The target is a cupin type-2 domain-containing protein: MLIEFDKMETTVMPHLRGGEKEVSAKMYADPLGKIMRGTLIPGASIGLHTHETSSEIIYILSGAGKVLCDGTYEPLGPGSCHYCPKGHEHSLINDSPEGGEDLTFFAVVPEQ

The starting antibody Fv, numbered sequentially along each chain: VH: QITLKESGPTLVKPTQTLTLTCTFSGFSLSTDYVWVSWIRQPPGKALEWLASIITYLPNLYNPSLKSRLTVTKDTSKNQVVLTMTNMDPVDTATYYCARNQFFSLQYWGQGTLVTVSS VL: DIQMTQSPSSLSTSVGDRVTITCRASQDSDGDLAWYQQKPGKAPKLLIYDADVLQSGVASRFSGSGSGTDFTFTISSLQPEDVATYFCQQHPSSAITFGQGTKLEIK

The two are predicted to dock like this:
């Protein structure tokens, strides 16, 4: 099957997992997991959360930011691939200053 | 405007087969990704999931009722059809169809009460 | 057997009060938990999805939180129109499971 993000409606999720501002995403979901293309504006974040029944893979398409994973911050830029294994916690952050670049990413959240 | 409407008999005798139809407007079963679920609610009781039909995946059924349930789609009529065999008075309930948004049920039909009695 | 346990089963409180309803799942679903409002004779209405995301068109006094198996639904300031039964719902694996409901009334 083909997932055509450009034909999908955008879902806006304010303060997702207790994060700052909002996450905007075009998201496909079924019982096997989630597949999305998302955006964090400068200063936005997905709050710290644990993957209990899934893992997550996040590939950065554009912009810069960081991930907090198991208490450690790691910088992200285009081409970075972050992997949060099942049972681990993480937070995705666009720490760019106001007027900076959006952090855009592709993510897969497979059920495990 | 996405809308769903359940239709079918309101009275069924024990042992008969119930057939309910969910008719959609505002999206197309032939071209769109859909996740449609059938849920029932006995009077004064909790909601019970029956079955789901999902584009590109096998149908899902409540394991306790799987032998009695079939869900199919008719793309030419933009409908999903639930069939439940061997009806019993305990199956008296309001039957809903609903469309998933991700893992939650964003759009619901108004429901149809099906009474099973002699 | 996947079970959802809501607490309390019924609640009576005053307009303007903060209302808290909890839901415990027997199995984790990584925040795939929803909250519904159901008035007598009506279909459920989705209020909160993905544990903490407010559905479009839903009043901002409603909120959700939680992770793992423990989830909370809050009405910040109870209004007369909020009298209803509230249900949680989880989608573990390939099943849909509902809580038994919490009946909310005004004193």
């Amino acid at each position: 099957m083909l997932i055509e993000f450009d034909k999908m409606e955008t879902t806006v999720m304010p303060h997702l997992r207790g994060g700052e501002k909002e996450v905007s995403a075009k998201m496909y979901a079924d019982p096997l997991g989630k597949i999305m293309r998302g955006t964090l504006i400068p200063g936005a974040s997905i709050g710290l959360h644990t993957h209990e029944t899934s893992s997550e893979i996040i590939y950065i398409l554009s912009g810069a930011g960081k991930v907090l994973c198991d208490g450690t911050y790691e910088p992200l830029g285009p081409g970075s691939c972050h992997y949060c294994p099942k049972g681990h916690e993480h937070s995705l952050i666009n720490d760019s200053p106001e007027g900076g670049e959006d952090l855009t990413f592709f993510a897969v959240v497979p059920e495990q | 405007q996405i809308t769903l409407k359940e239709s079918g008999p309101t009275l069924v005798k024990p042992t008969q087969t119930l057939t309910l139809t969910c008719t959609f407007s505002g999206f197309s079963l032939s071209t769109d990704y859909v996740w449609v679920s059938w849920i029932r609610q006995p009077p004064g009781k909790a909601l019970e999931w029956l079955a789901s039909i999902i584009t590109y995946l096998p149908n899902l059924y409540n394991p306790s009722l799987k032998s009695r349930l079939t869900v199919t789609k008719d793309t030419s009529k933009n409908q999903v059809v639930l069939t439940m065999t061997n009806m019993d008075p305990v199956d008296t309930a309001t039957y809903y169809c609903a469309r998933n948004q991700f893992f939650s049920l964003q759009y619901w039909g108004q429901g149809t009460l099906v009474t099973v009695s002699s | 057997d996947i079970q959802m346990t809501q607490s309390p089963s019924s609640l009576s409180t005053s307009v303007g009060d903060r209302v808290t309803i909890t839901c415990r799942a027997s199995q984790d679903s990584d925040g795939d938990l929803a909250w519904y409002q159901q008035k007598p004779g009506k279909a459920p209405k989705l209020l909160i999805y993905d544990a903490d995301v407010l559905q479009s068109g839903v009043a901002s006094r409603f909120s959700g939180s939680g992770s793992g198996t423990d989830f909370t639904f809050t009405i910040s300031s109870l209004q007369p129109e909020d009298v209803a039964t509230y249900f949680c719902q989880q989608h573990p694996s390939s099943a849909i499971t509902f809580g038994q409901g919490t009946k909310l009334e005004i004193k």

All structures and binding outcomes described here are computed predictions, not measurements.

Light Ser94, in CDR-L3, only grazes target Pro31. Does the S94G variant weaken or strengthen the predicted association?

It does neither, and the starting design remains the incumbent, the best design so far and the basis for the next variant. Glycine grazes the same proline, so the serine side chain probably adds little. Elsewhere, light Asp50 loses its salt bridge with target Lys34.

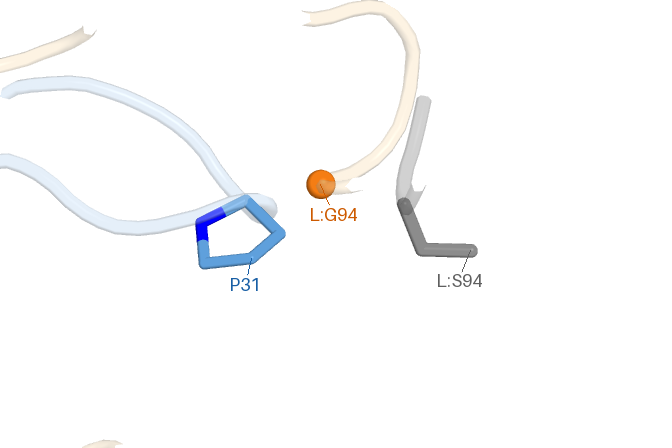
Light S94G beside target Pro31, with the old side chain in gray, the new in orange and the target in blue. Only one of the repeated predictions is pictured each time, with dashes for its possible hydrogen bonds; the discussion ignores those that don't recur across predictions.

Heavy Tyr33, in CDR-H1, rests against target Tyr28 and hydrogen-bonds to the backbone of target Ala29. Is Y33P an upgrade over the incumbent for predicted binding?

Yes, it is an upgrade, and it is carried forward. Proline gives up the hydrogen bond but touches target Met1 as well as Tyr28. Nearby, heavy Phe103 trades target Ala29 and Asp30 for Gly33, and heavy Leu60 meets target Pro31. At target Arg17, light Gly31 gains a backbone hydrogen bond while light Asp52 loses its salt bridge. The rigid proline may hold the loop in a shape that suits this surface.

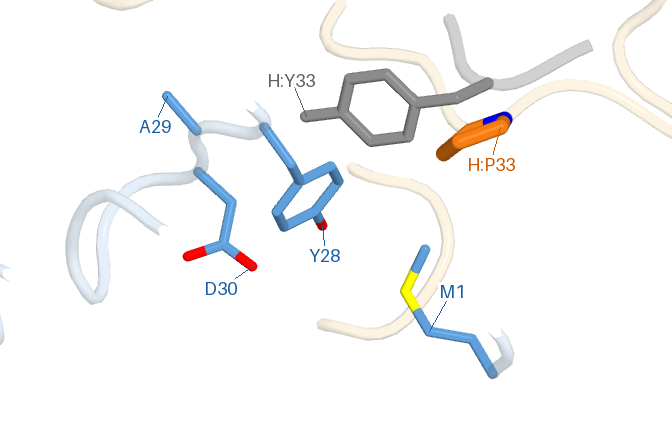
Heavy Y33P with target Met1, Tyr28, Ala29 and Asp30.

Heavy Phe103, in CDR-H3, lies against target Gly33 and Lys34. Light Asp52, in CDR-L2, hydrogen-bonds to the backbone of target Arg17, and light His91, in CDR-L3, has no lasting contact. Does heavy F103Y + light D52E + light H91F improve the predicted affinity?

Yes, predicted affinity improves, and this variant becomes the incumbent. Heavy Tyr103 touches target Ala29, Asp30 and Lys34 and hydrogen-bonds to the target backbone at Asp30 and Gly33. Light Glu52 keeps the backbone bond, forms a salt bridge with target Arg17 and reaches target Leu16. Light Phe91 meets target Pro31, while the losses include the salt bridge from light Asp32 to target Lys34. The added hydroxyl and the longer acid plausibly help, but their shares cannot be separated.

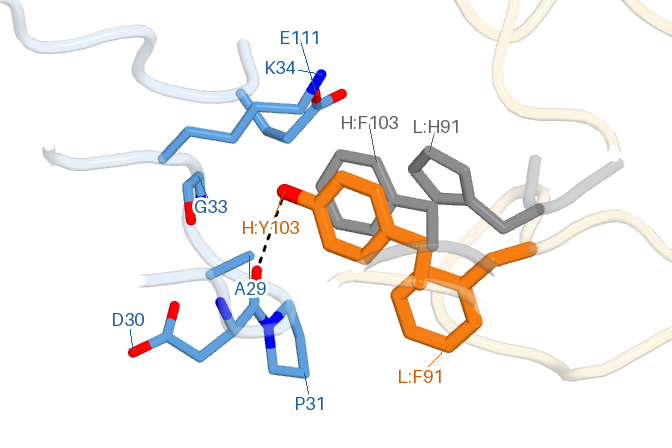
Heavy F103Y + light H91F with target Ala29, Asp30, Pro31, Gly33 and Lys34.

Light Phe91 now sits against target Pro31. Does F91I weaken or strengthen the modelled association?

It does neither, so phenylalanine stays. Isoleucine makes no consistent contact with the target, and light Asp32 regains its salt bridge with target Lys34. Either the ring contributes little or the restored bridge makes up for it.

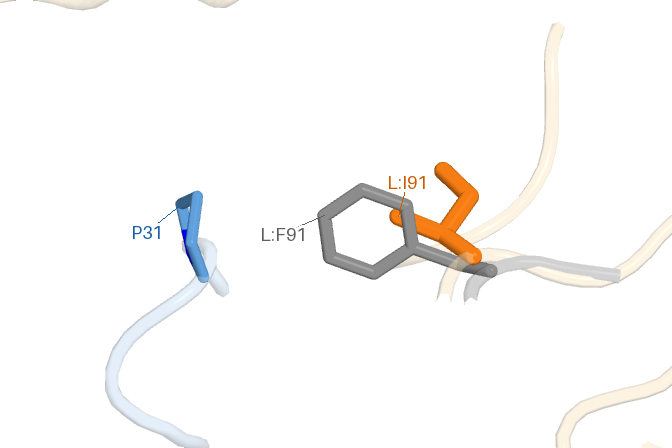
Light F91I beside target Pro31.

Heavy Tyr56, in CDR-H2, leans on target Met1. Is Y56L an upgrade for computed binding?

No, it is a sideways move, and the incumbent stands. Leucine touches the same methionine, which suggests that this contact needs neither an aromatic ring nor a hydroxyl.

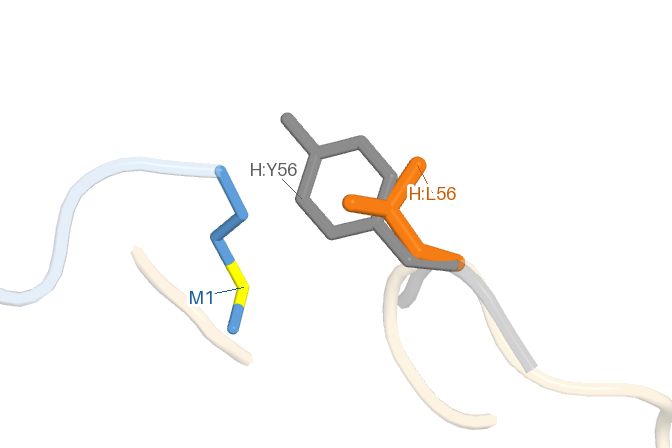
Heavy Y56L beside target Met1.

Heavy Leu57, also in CDR-H2, fits against target Asp30, Pro31 and Leu32. Can you tell whether L57T improves the predicted affinity?

Predicted affinity drops, and leucine is kept. Threonine still reaches target Asp30 and Leu32 but loses Pro31. Being shorter and more polar, it is probably a poorer match for the nonpolar proline and leucine of this target loop.

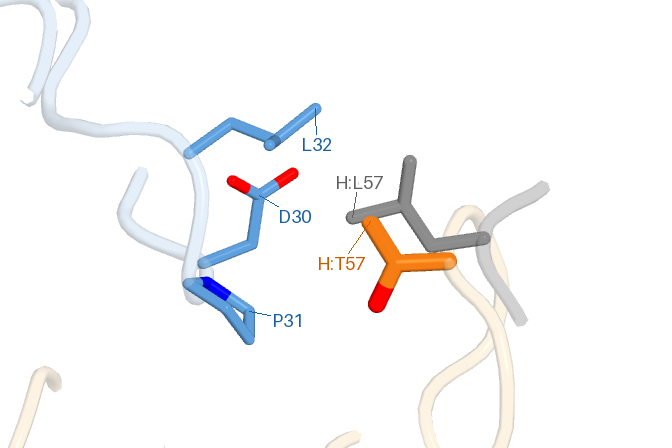
Heavy L57T with target Asp30, Pro31 and Leu32.

Heavy Trp35, in CDR-H1, covers target Asp30 and Pro31, and heavy Phe102, in CDR-H3, covers target Met27 and Ala29. Light Glu52 touches target Leu16 and pairs with target Arg17. Does heavy W35I + heavy F102R + light E52Y weaken or strengthen the predicted association?

It weakens it greatly in the model, and the variant is dropped. Heavy Ile35 only skims target Pro31, and light Tyr52 brushes target Pro14 through Arg17 without the salt bridge or hydrogen bond. Heavy Arg102 keeps the old contacts but puts a charge against nonpolar side chains. Light Asp28 picks up a salt bridge with target Arg17, while heavy Leu57 and light Asp30 shed contacts. Any of the three substitutions could be costly, and none can be blamed alone.

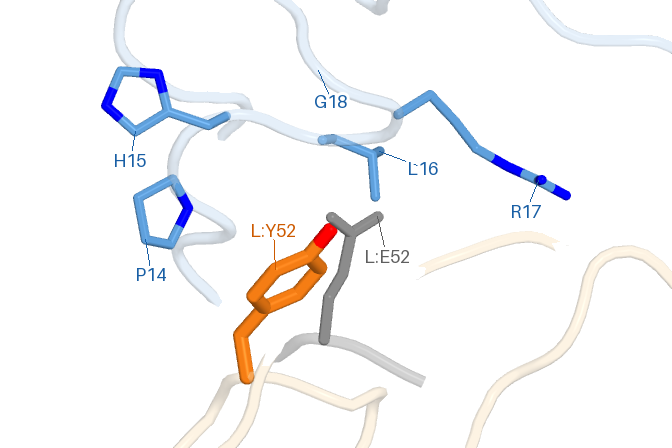
Light E52Y with target Pro14, His15, Leu16 and Arg17.

Heavy Tyr56 still has target Met1 as its partner. Is Y56H an upgrade over the incumbent for predicted binding?

No, it comes out about level, and tyrosine remains. Histidine keeps the methionine contact, as leucine does. With three quite different side chains faring alike, the position appears tolerant.

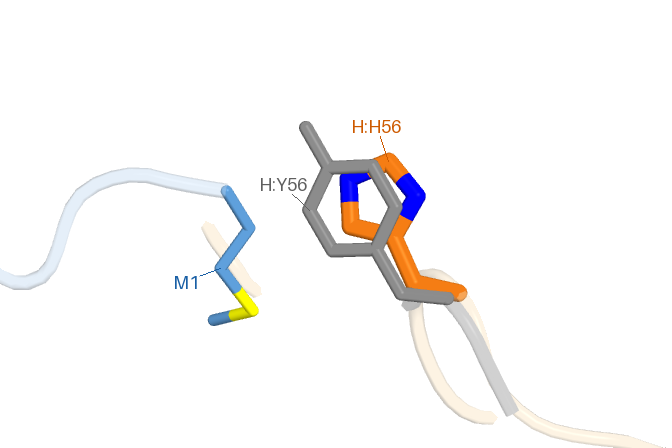
Heavy Y56H beside target Met1.

Light Ser29, in CDR-L1, makes only glancing contact with target Thr53. Does S29P improve the computed affinity?

No, computed affinity falls, so serine stays. Proline has no stable contact, and its neighbour, light Asp30, comes away from target His51 and Glu52, losing its hydrogen bond to the latter's backbone. Light Asp32 regains its bridge to target Lys34, but that is not enough. Proline restricts the backbone and likely pulls the neighbouring aspartate out of position, so even a residue that hardly meets the target can matter.

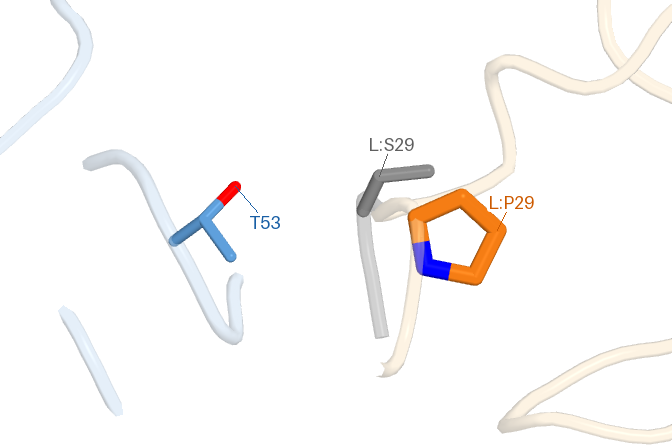
Light S29P beside target Thr53.

Heavy Pro33 contacts target Met1 and Tyr28, and heavy Leu60, in CDR-H2, just brushes target Pro31. Light Asp28, in CDR-L1, lies against target Glu52, which is also negative. Does heavy P33M + heavy L60I + light D28E weaken or strengthen the modelled association?

It does neither, and none of the three is kept. Heavy Met33 adds target Ile3 to the proline's contacts, heavy Ile60 stays marginal, and light Glu28 leaves the like charges close together. Heavy Leu57 loses target Pro31. The changes may each be minor, or they may cancel.

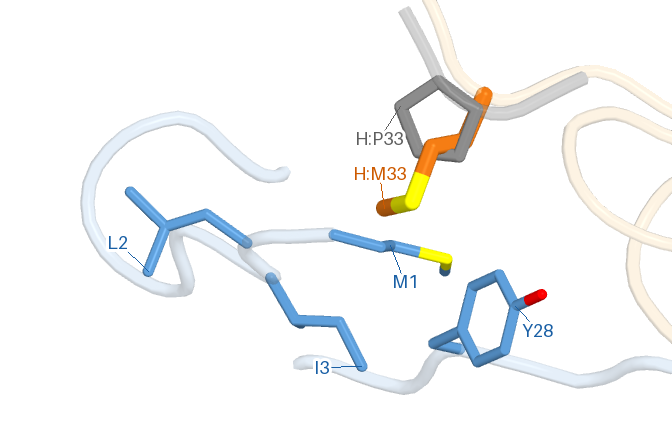
Heavy P33M with target Met1, Leu2, Ile3 and Tyr28.

Light Gly31, in CDR-L1, scarcely reaches target Arg17. Is G31A an upgrade for predicted binding?

No, it is a sideways move, and the incumbent is unchanged. Alanine also scarcely reaches the arginine, so a methyl group seems to fit without adding useful surface. Light Asp32 pairs with target Lys34 but also comes near the like charge of target Glu111.

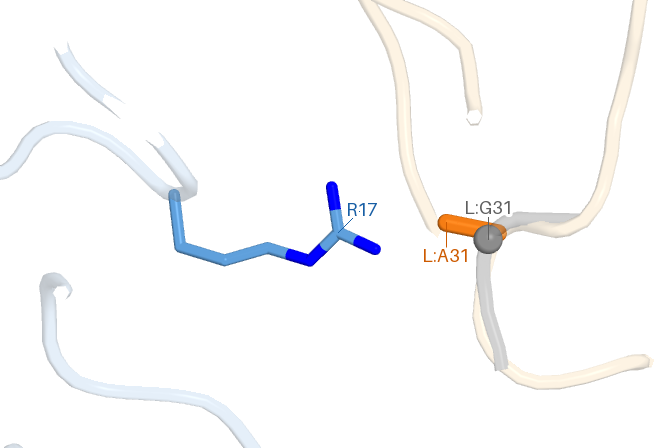
Light G31A beside target Arg17.

Heavy Phe102 rests on target Met27 and Ala29, both in a strand. Can you tell whether F102L improves the expected affinity?

Expected affinity is steady, and phenylalanine is retained. Leucine covers the same residues, suggesting that an aliphatic side chain serves this nonpolar patch about as well as a ring. Light Asp32 again pairs with target Lys34, close to target Glu111.

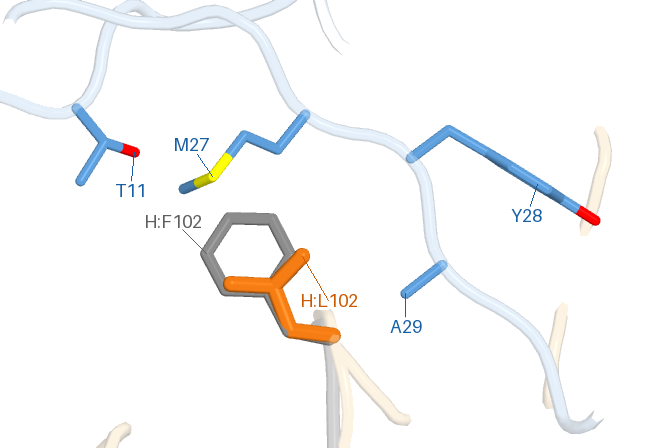
Heavy F102L with target Thr11, Met27, Tyr28 and Ala29.

Heavy Leu57 lies along target Asp30, Pro31 and Leu32. Does L57H weaken or strengthen the computed association?

It weakens the computed association, and leucine stays. Histidine touches the same residues, but its surroundings shift: heavy Pro33 loses target Met1 and heavy Phe102 loses target Ala29, while heavy Trp35 and Tyr56 gain contacts. Taken with the threonine variant, this suggests that the site prefers the shape and nonpolar character of leucine, and that merely touching the loop is not sufficient.

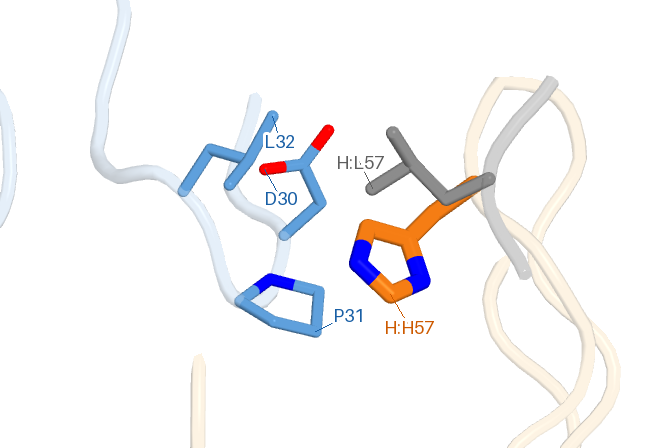
Heavy L57H with target Asp30, Pro31 and Leu32.

Heavy Tyr103 hydrogen-bonds to the target backbone at Asp30 and Gly33. Light Asp30 nestles against target His51, Glu52 and Thr53 and hydrogen-bonds along target Glu52 through Ser54, near the like charge of target Glu111. Light Ser94 grazes target Pro31. Is heavy Y103H + light D30N + light S94I an upgrade for predicted binding?

No, it is a downgrade, and the incumbent stands. Heavy His103 loses the hydrogen bond to target Gly33 and the contact with target Ala29. Light Asn30 removes the repulsion but gives up packing against target His51 and Glu52 and the bond to the backbone of target Ser54. Light Ile94 finds no steady partner. The thinner hydrogen bonding is a plausible cause, though the substitutions are not tested singly.

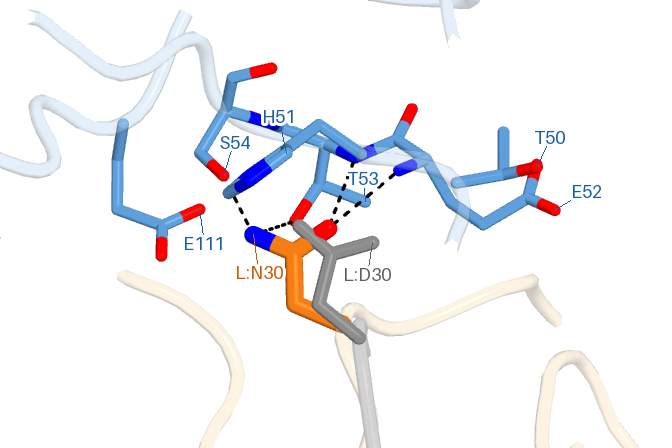
Light D30N with target His51, Glu52, Thr53, Ser54 and Glu111.

Light Phe91 presents its ring to target Pro31. Does F91Y improve the modelled affinity?

No, modelled affinity holds steady, and phenylalanine remains. Tyrosine makes the same contact, and its hydroxyl appears to find no partner on the target. The bridge from light Asp32 to target Lys34 returns, once more without a net gain.

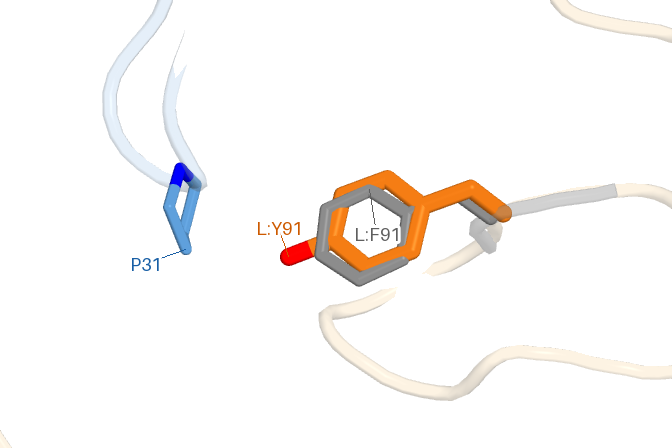
Light F91Y beside target Pro31.

Light Gly31 has no side chain and only a faint contact with target Arg17. Does G31Y weaken or strengthen the predicted association?

It strengthens the predicted association, and the variant becomes the incumbent. Tyrosine lies against target Arg17 and His49. Heavy Trp35 also gains target Ala29, and light Asp30 is no longer close to target Glu111. Aromatic rings pack well against the flat groups of arginine and histidine, and this one probably spans a gap that alanine is too small to fill.

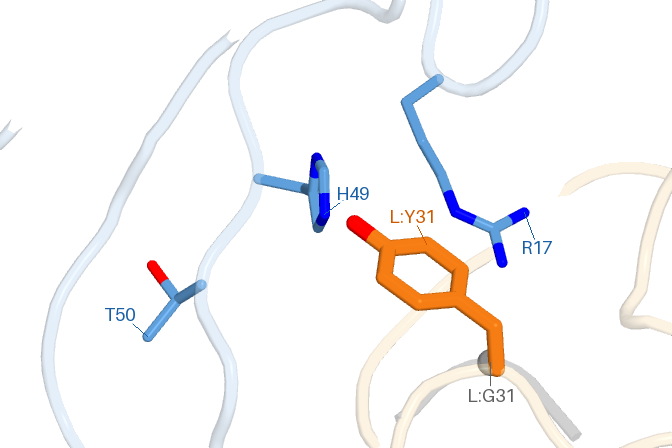
Light G31Y with target Arg17, His49 and Thr50.

Heavy Ile54, in CDR-H2, presses on target Pro31, which light Ser94 only grazes. Light Asp32, in CDR-L1, has no steady partner in the incumbent. Is heavy I54V + light D32N + light S94G an upgrade for computed binding?

No, it is a sideways move and is not adopted. Heavy Val54 keeps the proline contact, light Asn32 hydrogen-bonds to target Lys34, and light Gly94 has no lasting contact. Elsewhere, light Asp28 gains target Thr53, heavy Phe102 loses target Ala29, and light Asp30 loses its bond to the backbone of target Ser54. Small gains and losses may balance.

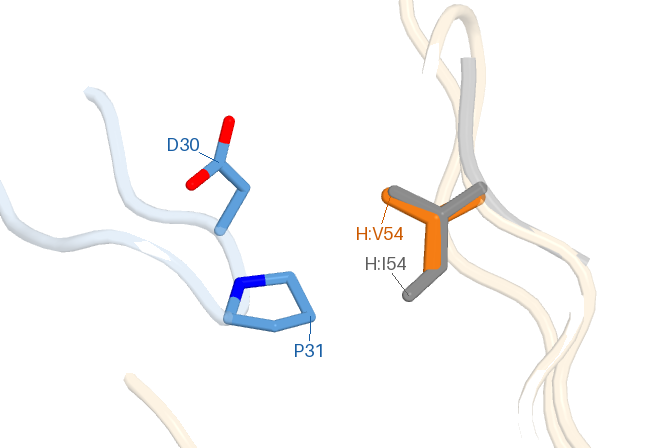
Heavy I54V with target Asp30 and Pro31.

The best design overall carries heavy Y33P + F103Y and light G31Y + D52E + H91F. Its interface is modelled with confidence, and it is predicted to bind far better than the starting antibody.

Its sequence: VH: QITLKESGPTLVKPTQTLTLTCTFSGFSLSTDPVWVSWIRQPPGKALEWLASIITYLPNLYNPSLKSRLTVTKDTSKNQVVLTMTNMDPVDTATYYCARNQFYSLQYWGQGTLVTVSS VL: DIQMTQSPSSLSTSVGDRVTITCRASQDSDYDLAWYQQKPGKAPKLLIYDAEVLQSGVASRFSGSGSGTDFTFTISSLQPEDVATYFCQQFPSSAITFGQGTKLEIK

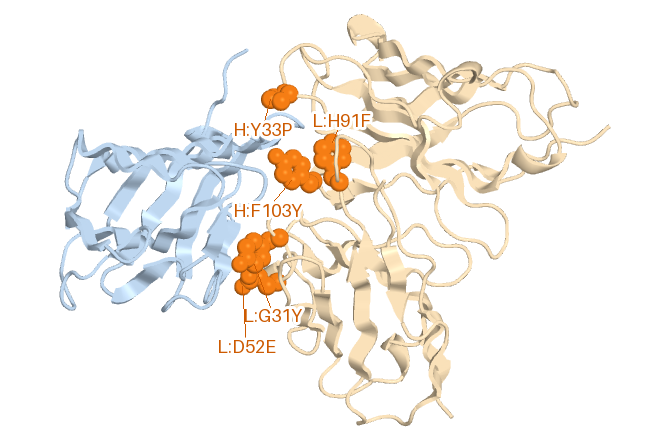
The final complex, with the target in pale blue, the binder in pale orange and the side chains that differ from the start as orange spheres.

The predictions favor a binder that covers target Met27 through Leu32 with largely nonpolar side chains. Heavy 57 does better with leucine than with threonine or histidine, and heavy 102 accepts phenylalanine or leucine. Heavy Trp35 and Ile54 complete the cover of target Pro31, and proline beats tyrosine at heavy 33. A tyrosine at heavy 103 adds hydrogen bonds to the target backbone, although the evidence for it comes from combined substitutions.

On the light chain, the predictions favor surrounding target Arg17 with tyrosine at light 31 and acids at light 50 and 52, while light Asp30 hydrogen-bonds to the target loop from Glu52 to Ser54. Of these, only the tyrosine is tested alone. Heavy 56 and light 91 tolerate the replacements tried, and light 94 accepts glycine. The predictions argue against proline at light 29, polar residues at heavy 57, and combinations that thin the backbone hydrogen bonding or that shrink heavy 35, charge heavy 102 and remove the acid at light 52.